The binder covered a mostly helical surface of YqaB, a fructose-1-phosphate phosphatase from Verrucomicrobiota. One stretch of that surface mixed acidic side chains with a tryptophan and histidines, while a neighbouring stretch offered proline, valine, threonine and leucine. The binder was an 84-residue miniprotein that met the site with two helices.

Target sequence: MKLDIPAGDFAGYIFDCDGTLVDTMPLHYRAWDRAMQQAGLKGTLSEELFYSLGGMPTRKVAAVFAQHYGLTIDVDWVFHHKEELFLEMQAEMKVIKPVVDFARKFHGRVPMSVASGGPKPVVKTTLELMHLADLFPVVVTPEDVAHGKPAPDMFLLAAKKMGVPPERCLVFEDAGPGFEAAIAAGMQFVRVPSRVG

Starting binder sequence: GKRERYRRQAKEFRKKAEKARREAREARRELDEFEERSAGGEVGMTREEIEEEIREKKRKLARFLKIANGLEVLIEDLEKRIAQ

A model of the two together, with the target as the first chain:
Amino acid sequence: MKLDIPAGDFAGYIFDCDGTLVDTMPLHYRAWDRAMQQAGLKGTLSEELFYSLGGMPTRKVAAVFAQHYGLTIDVDWVFHHKEELFLEMQAEMKVIKPVVDFARKFHGRVPMSVASGGPKPVVKTTLELMHLADLFPVVVTPEDVAHGKPAPDMFLLAAKKMGVPPERCLVFEDAGPGFEAAIAAGMQFVRVPSRVG
Amino acid sequence: GKRERYRRQAKEFRKKAEKARREAREARRELDEFEERSAGGEVGMTREEIEEEIREKKRKLARFLKIANGLEVLIEDLEKRIAQ
């Protein structure tokens, strides 16, 4: 895999975590599929729908699934169950090497941050287990802002915490809500190839 | 209702957190025993092999502690929902 890095003089880098730094989207899909079936979904969860929502806050993802399938679900129960299932799969996680290699190349030279739709403890655990935590002193999640992806709030906060103007930030993302958030924040982005597309 | 469902979910998570803590205690014991044996020079391994084995055992310990801690965060959030 080769990243299409846009030309420019970037002063800061913002990385999504799942599907960008760590190849965790298949694990999240399996966790969601199982949790939704236990909540009443007949058949399997649409992979296309799941990947289209990457980067959105986890509780909002549950609500989108319920609406799409016409299910009445307890969003909090499903959220907790899905996150528990994901914790059990942590041994299967692998870094997305081209993205991590880029981040390591610029470590100590350019400020770097993570902006992720996942819960903060889960994101931090993922970074620690993959030996990435020391690269990213700034970690922004939906708990830190009024609106998560596709709103620009998390990327703007990450830029502020890095001390970098938004127009000099480069975002690494793998999903549509993240691309929309980057555009809304006035930032260029790198598309990290998704498994579905 | 919802409160009882959340109590059952929290109870299940507590059982899994206790299991993860037991696994962490066992991983700690295994690490400590290996470090003592390797300090005595009795393991039949190169220095590099010993160091890698120690790193692997430390990763196993850290994984179980983080599973237990992750479940505790979920339990705390569930307990807040029950209190509402």
């Amino acid at each position: 895999m080769k990243l299409d890095i846009p030309a420019g003089d970037f002063a800061g880098y913002i990385f999504d975590c799942d599907g960008t730094l760590v190849d965790t989207m298949p694990l999240h899909y399996r966790a969601w599929d199982r949790a939704m079936q236990q909540a009443g979904l007949k058949g399997t969860l649409s992979e296309e729908l799941f990947y289209s929502l990457g980067g959105m806050p986890t509780r909002k993802v549950a609500a989108v699934f319920a609406q799409h399938y016409g299910l009445t679900i307890d969003v909090d129960w499903v959220f907790h169950h899905k996150e528990e299932l994901f914790l059990e799969m942590q041994a299967e996680m692998k870094v997305i090497k081209p993205v991590v290699d880029f981040a390591r190349k610029f470590h100590g030279r350019v400020p770097m941050s993570v902006a992720s739709g996942g819960p903060k403890p889960v994101v931090k655990t993922t970074l620690e287990l993959m030996h990435l935590a020391d690269l990213f002193p700034v970690v922004v999640t939906p708990e830190d802002v009024a609106h998560g992806k596709p709103a620009p709030d998390m990327f703007l906060l990450a830029a502020k915490k890095m001390g970098v103007p938004p127009e000099r930030c480069l975002v690494f993302e793998d999903a549509g809500p993240g691309f929309e958030a980057a555009i809304a924040a006035g930032m260029q982005f790198v598309r990290v190839p998704s498994r579905v597309g | 209702g919802k409160r009882e469902r959340y109590r059952r979910q929290a109870k299940e998570f507590r059982k899994k957190a206790e299991k993860a803590r037991r696994e962490a205690r066992e991983a700690r014991r295994e690490l400590d025993e290996f470090e003592e044996r390797s300090a005595g020079g009795e393991v039949g391994m190169t220095r590099e092999e010993i160091e890698e084995e120690i790193r692997e055992k430390k990763r196993k310990l850290a994984r179980f502690l983080k599973i237990a801690n992750g479940l505790e965060v979920l339990i705390e959030d569930l307990e807040k929902r029950i209190a509402q």

Every structure and change in binding described here was predicted by computation, and none was observed in an experiment. Each round made one or more swaps in the incumbent, the best design up to that point.

In round 1, R5->H likely made the binder a looser one than the starting design. R5, on the first helix, had formed a salt bridge with target D74 and rested against target W77. Histidine is shorter and mostly uncharged, so it may have kept neither contact, but the variant had no reliable pose in which to check.

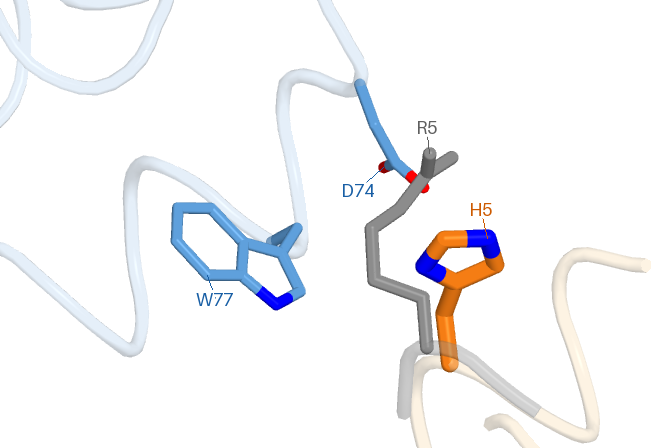
The R5->H swap beside target D74 and W77, with the old side chain in gray, the new one in orange and target residues in blue. Here and below, any dashes link polar atoms that lie close in one sampled model; the text goes by what most predictions agree on, which may be fewer bonds.

Round 2 tried R81->Y, which was predicted to render the binder less potent at binding the target. R81, near the end of the second helix, had leaned on target D76 and paired with its charge, while also lying close to the like charge of target R59. The tyrosine variant could not be placed with confidence. It plausibly gave up the salt bridge for a rigid ring that fitted the space poorly.

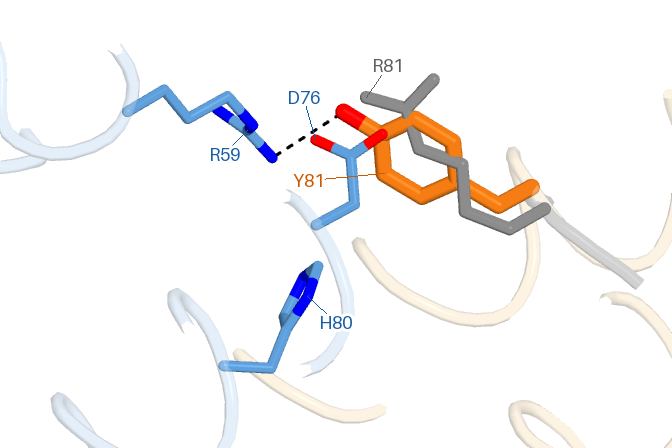
The R81->Y swap with target R59, D76 and H80.

The comment on round 3, R81->L, was that it seemed to help predicted binding a great deal. Leucine kept the packing against target D76 without the salt bridge, and no longer held a positive charge near target R59. Tyrosine had removed that charge too, so relief of repulsion could not be the whole explanation, and the smaller aliphatic shape probably mattered. This variant became the incumbent.

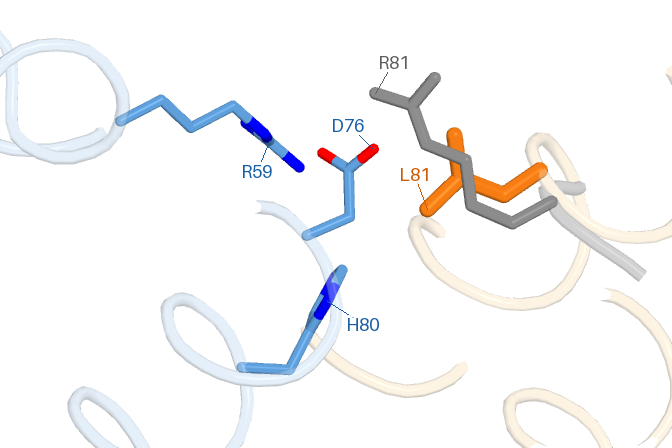
The R81->L swap with target R59, D76 and H80.

In round 4, K16->H likely left the binder far looser than the incumbent. K16, on the first helix, had lain against target E84 and formed salt bridges with both target E84 and E88. No dependable pose emerged for histidine, which presumably lacked the reach and charge to serve this acidic pair.

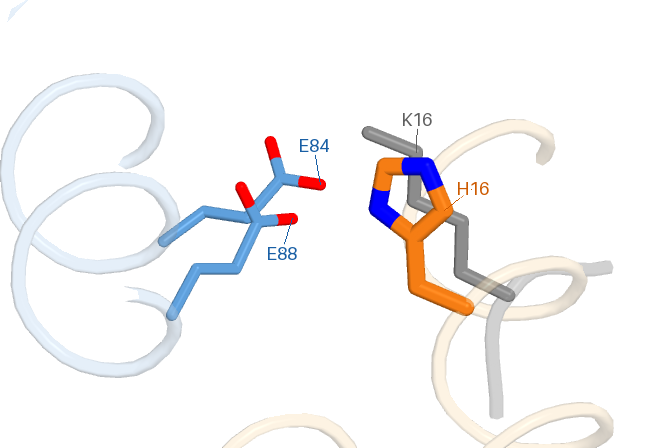
The K16->H swap with target E84 and E88.

Round 5 combined R5->M with L74->E, and together they were predicted to render the binder far less potent at binding. In the incumbent, R5 rested on target W77, and L74, on the second helix, sat against target H80, E83 and E84. The variant's placement was uncertain. A glutamate beside those acidic residues would be expected to repel them, but the loss could not be assigned to either swap alone.

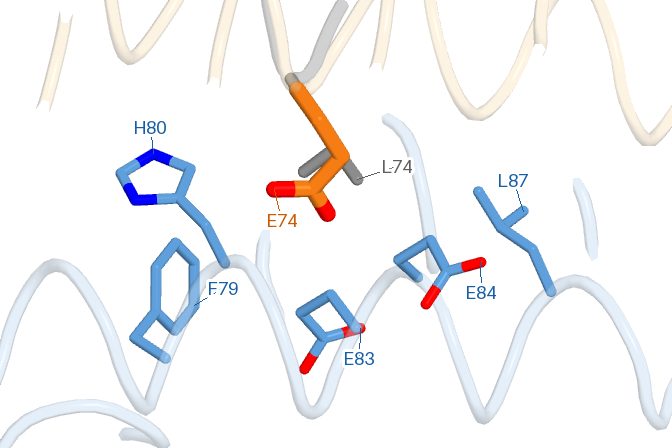
The L74->E swap, with the variant laid onto the earlier design's pose, among target F79, H80, E83, E84 and L87.

Round 6 made L78->R, which seemed to hurt modelled binding badly. L78 had packed against target H80, one helical turn along from binder L74. The arginine variant gave no trustworthy pose. A long, charged side chain was probably a poor substitute for a compact nonpolar one against the histidine ring.

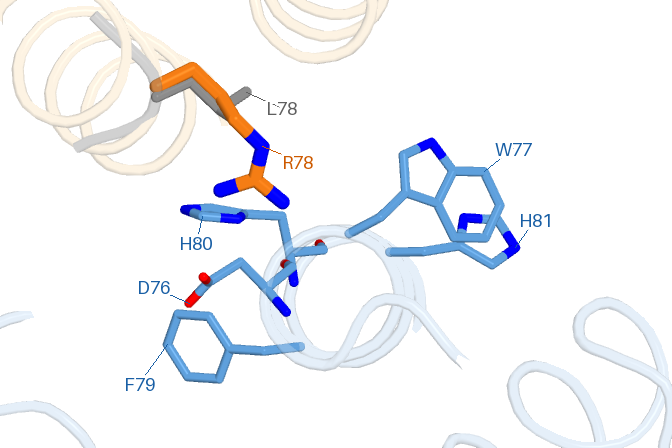
The L78->R swap, with the variant laid onto the earlier design's pose, near target D76, W77, F79, H80 and H81.

In round 7, Y6->R likely made for a looser binder than the incumbent. Y6, on the first helix, had hydrogen-bonded to target D74 and packed against target D74, D76 and W77. Arginine replaced all of this with a salt bridge to target D76. The new charge pair was apparently worth less than the tyrosine's broad packing and hydrogen bond.

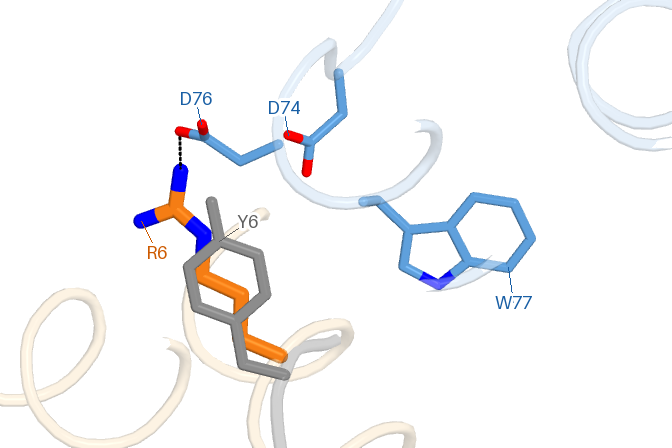
The Y6->R swap with target D74, D76 and W77.

Round 8 paired Q9->M with L71->D, which rendered the binder far less potent at binding in the prediction. Q9, on the first helix, had touched target W77 and hydrogen-bonded to its backbone, while L71, on the second, had packed against target L87. No convincing pose showed what the replacements did. Pressing a charged aspartate against leucine would be costly, though this round alone could not separate the swaps.

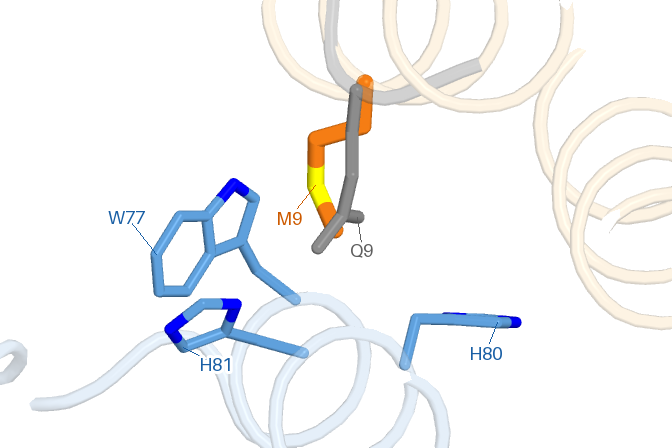
The Q9->M swap, with the variant laid onto the earlier design's pose, beside target W77, H80 and H81.

The note on round 9, L71->V, was that it seemed to hurt predicted binding severely. The contact at stake was again with target L87, and again the variant could not be placed reliably. Valine is nonpolar but shorter than leucine, and its branching near the backbone suits a helix less well. The position therefore appeared to need leucine's reach or shape as well as its hydrophobicity.

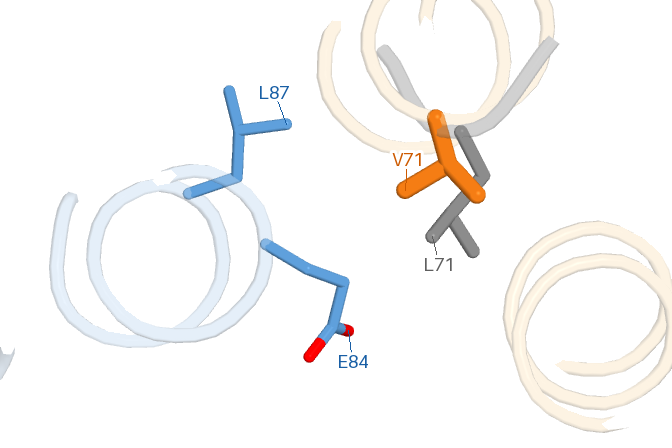
The L71->V swap with target E84 and L87.

In round 10, Q9->M together with binder R59->L likely made the binder tighter than the incumbent. M9 gave up the backbone hydrogen bond but lay across target W77, H80 and H81. On the second helix, binder R59 had held no lasting contact, whereas L59 met target L129. Elsewhere, binder D77 stopped packing against target H80. Added nonpolar contact at either site could have explained the gain, so neither swap earned sole credit. Both were carried forward, and the result pointed to L71->D as the likelier problem in round 8.

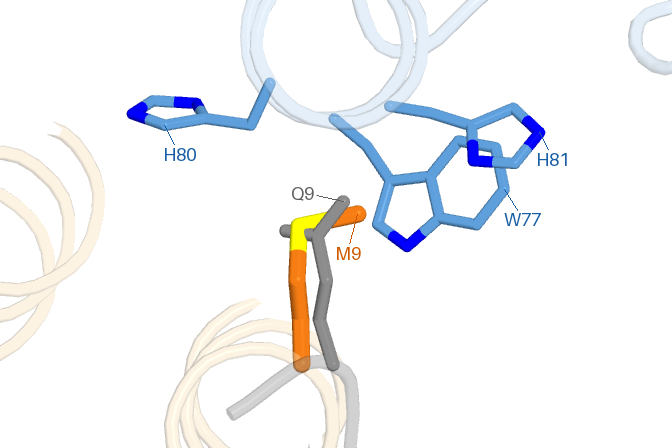
The Q9->M swap with target W77, H80 and H81.

Round 11 tried R5->V, computed to render the binder less potent at binding. In the new incumbent, R5 formed a salt bridge with target D74 and rested on target W77. Valine made no consistent contact, and neighbouring binder Y6 lost its packing on target W77 as well. The short side chain seemed unable to span the gap.

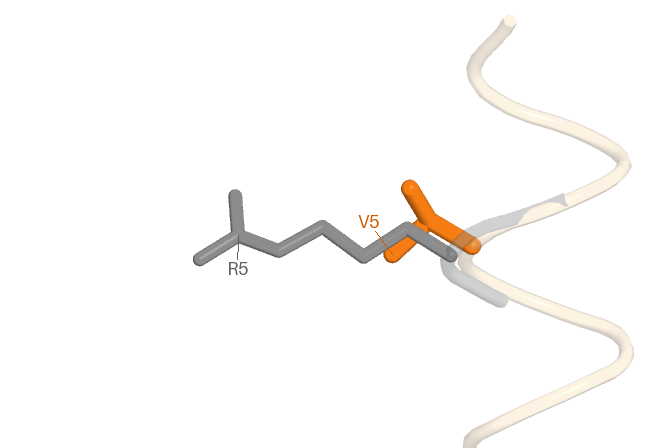
The R5->V swap, with the old binder laid onto the new pose and no target residue close enough to draw.

Round 12 made L74->F, which seemed to hurt predicted binding greatly. Leucine had packed against target H80 and E83, and phenylalanine kept only H80. The binder shifted, and binder K66 lost its packing on target Q90 and T126 along with its hydrogen bond to T126. The ring may have been too bulky for this spot, displacing the helix from contacts farther along.

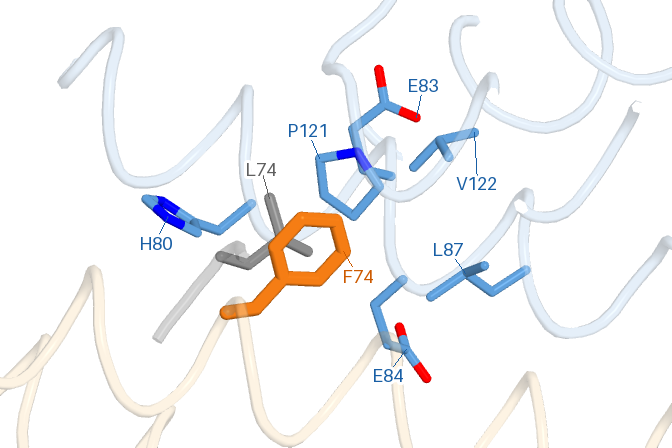
The L74->F swap among target H80, E83, E84, L87, P121 and V122.

In round 13, K2->R likely made the binder neither tighter nor looser. At the start of the first helix, lysine and arginine alike only grazed target D74, as suited an exchange of like charges at the rim of the site. Binder R63 gained a contact with target L129 to no evident benefit, and the incumbent kept K2.

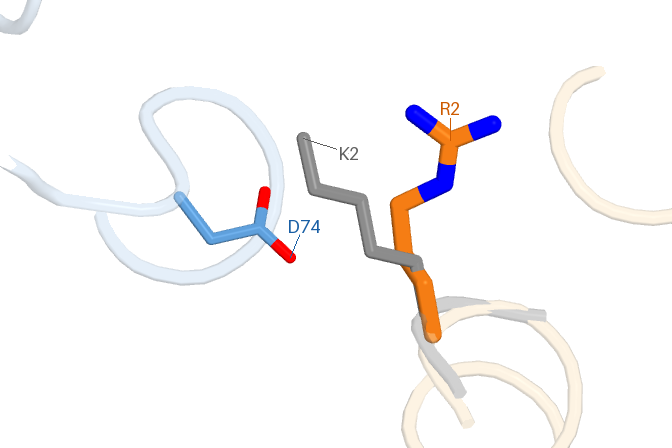
The K2->R swap with target D74.

Round 14 tried R5->I, which was predicted to leave the binder less potent at binding. Isoleucine found no stable contact to replace those of arginine with target D74 and W77, and the binder adopted a different pose. Taken with histidine and valine, this suggested that the position favored a long, positively charged side chain.

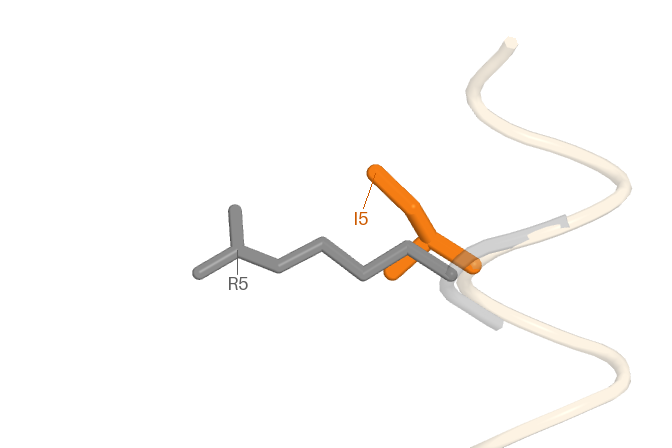
The R5->I swap, with the old binder laid onto the new pose and no target residue near enough to show.

The comment on round 15, K66->L, was that it seemed to help predicted binding. K66, on the second helix, had packed against target Q90, T125 and T126 and hydrogen-bonded to T126. Leucine kept target Q90 and T125, let go of T126 and picked up V122. A nonpolar side chain probably suited this partly hydrophobic patch well enough to outweigh the lost hydrogen bond. The swap was kept.

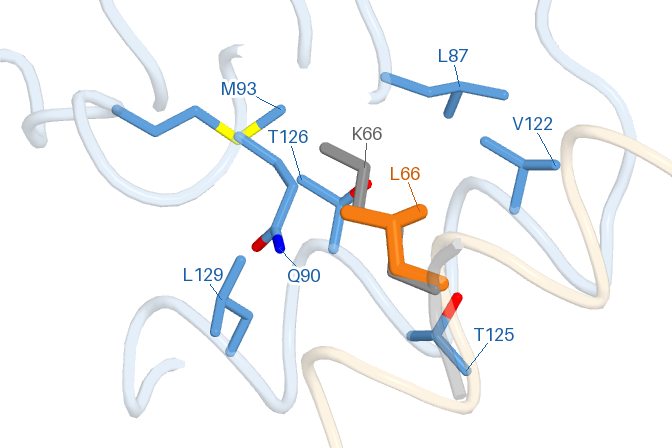
The K66->L swap among target L87, Q90, M93, V122, T125, T126 and L129.

The best design overall was the round 15 variant, carrying Q9->M, R59->L, K66->L and R81->L. Its predicted binding ranked far above that of the start, and its interface was modelled with confidence.

Final binder sequence: GKRERYRRMAKEFRKKAEKARREAREARRELDEFEERSAGGEVGMTREEIEEEIREKKLKLARFLLIANGLEVLIEDLEKLIAQ

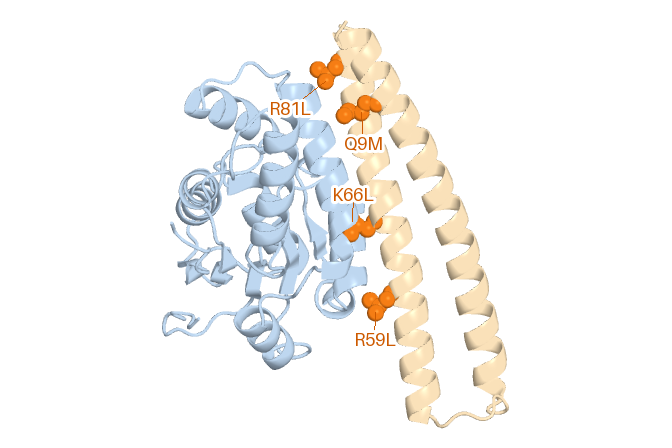
The whole final complex, with the target in pale blue, the binder in pale orange and the side chains that differ from the start as orange spheres.

The predictions favored a largely aliphatic face on the binder's second helix. L71 against target L87, L74 against target H80 and E83, and L78 against target H80 appeared to carry the interface, since every variant that altered one of them fared far worse. Leucine was also preferred at binder position 81, beside target D76, and at position 66, against target Q90, V122 and T125. Binder M9, across target W77, H80 and H81, and binder L59, against target L129 and H131, were supported only as a pair.

On the first helix, the predictions favored long, positive side chains at position 5, near target D74 and W77, and at position 16, facing target E84 and E88, with tyrosine at position 6 for packing and a hydrogen bond to target D74. Binder F13 on target H80 and E84, and binder D77 paired with target R59 and H80, also belonged to the interface but were never varied. The changes to avoid were shorter, neutral residues at binder positions 5 and 16, arginine at 6 or 78, valine at 71, and aromatic rings at 74 or 81. Acidic residues at 71 and 74 also looked unfavorable, though each was tried only alongside another swap.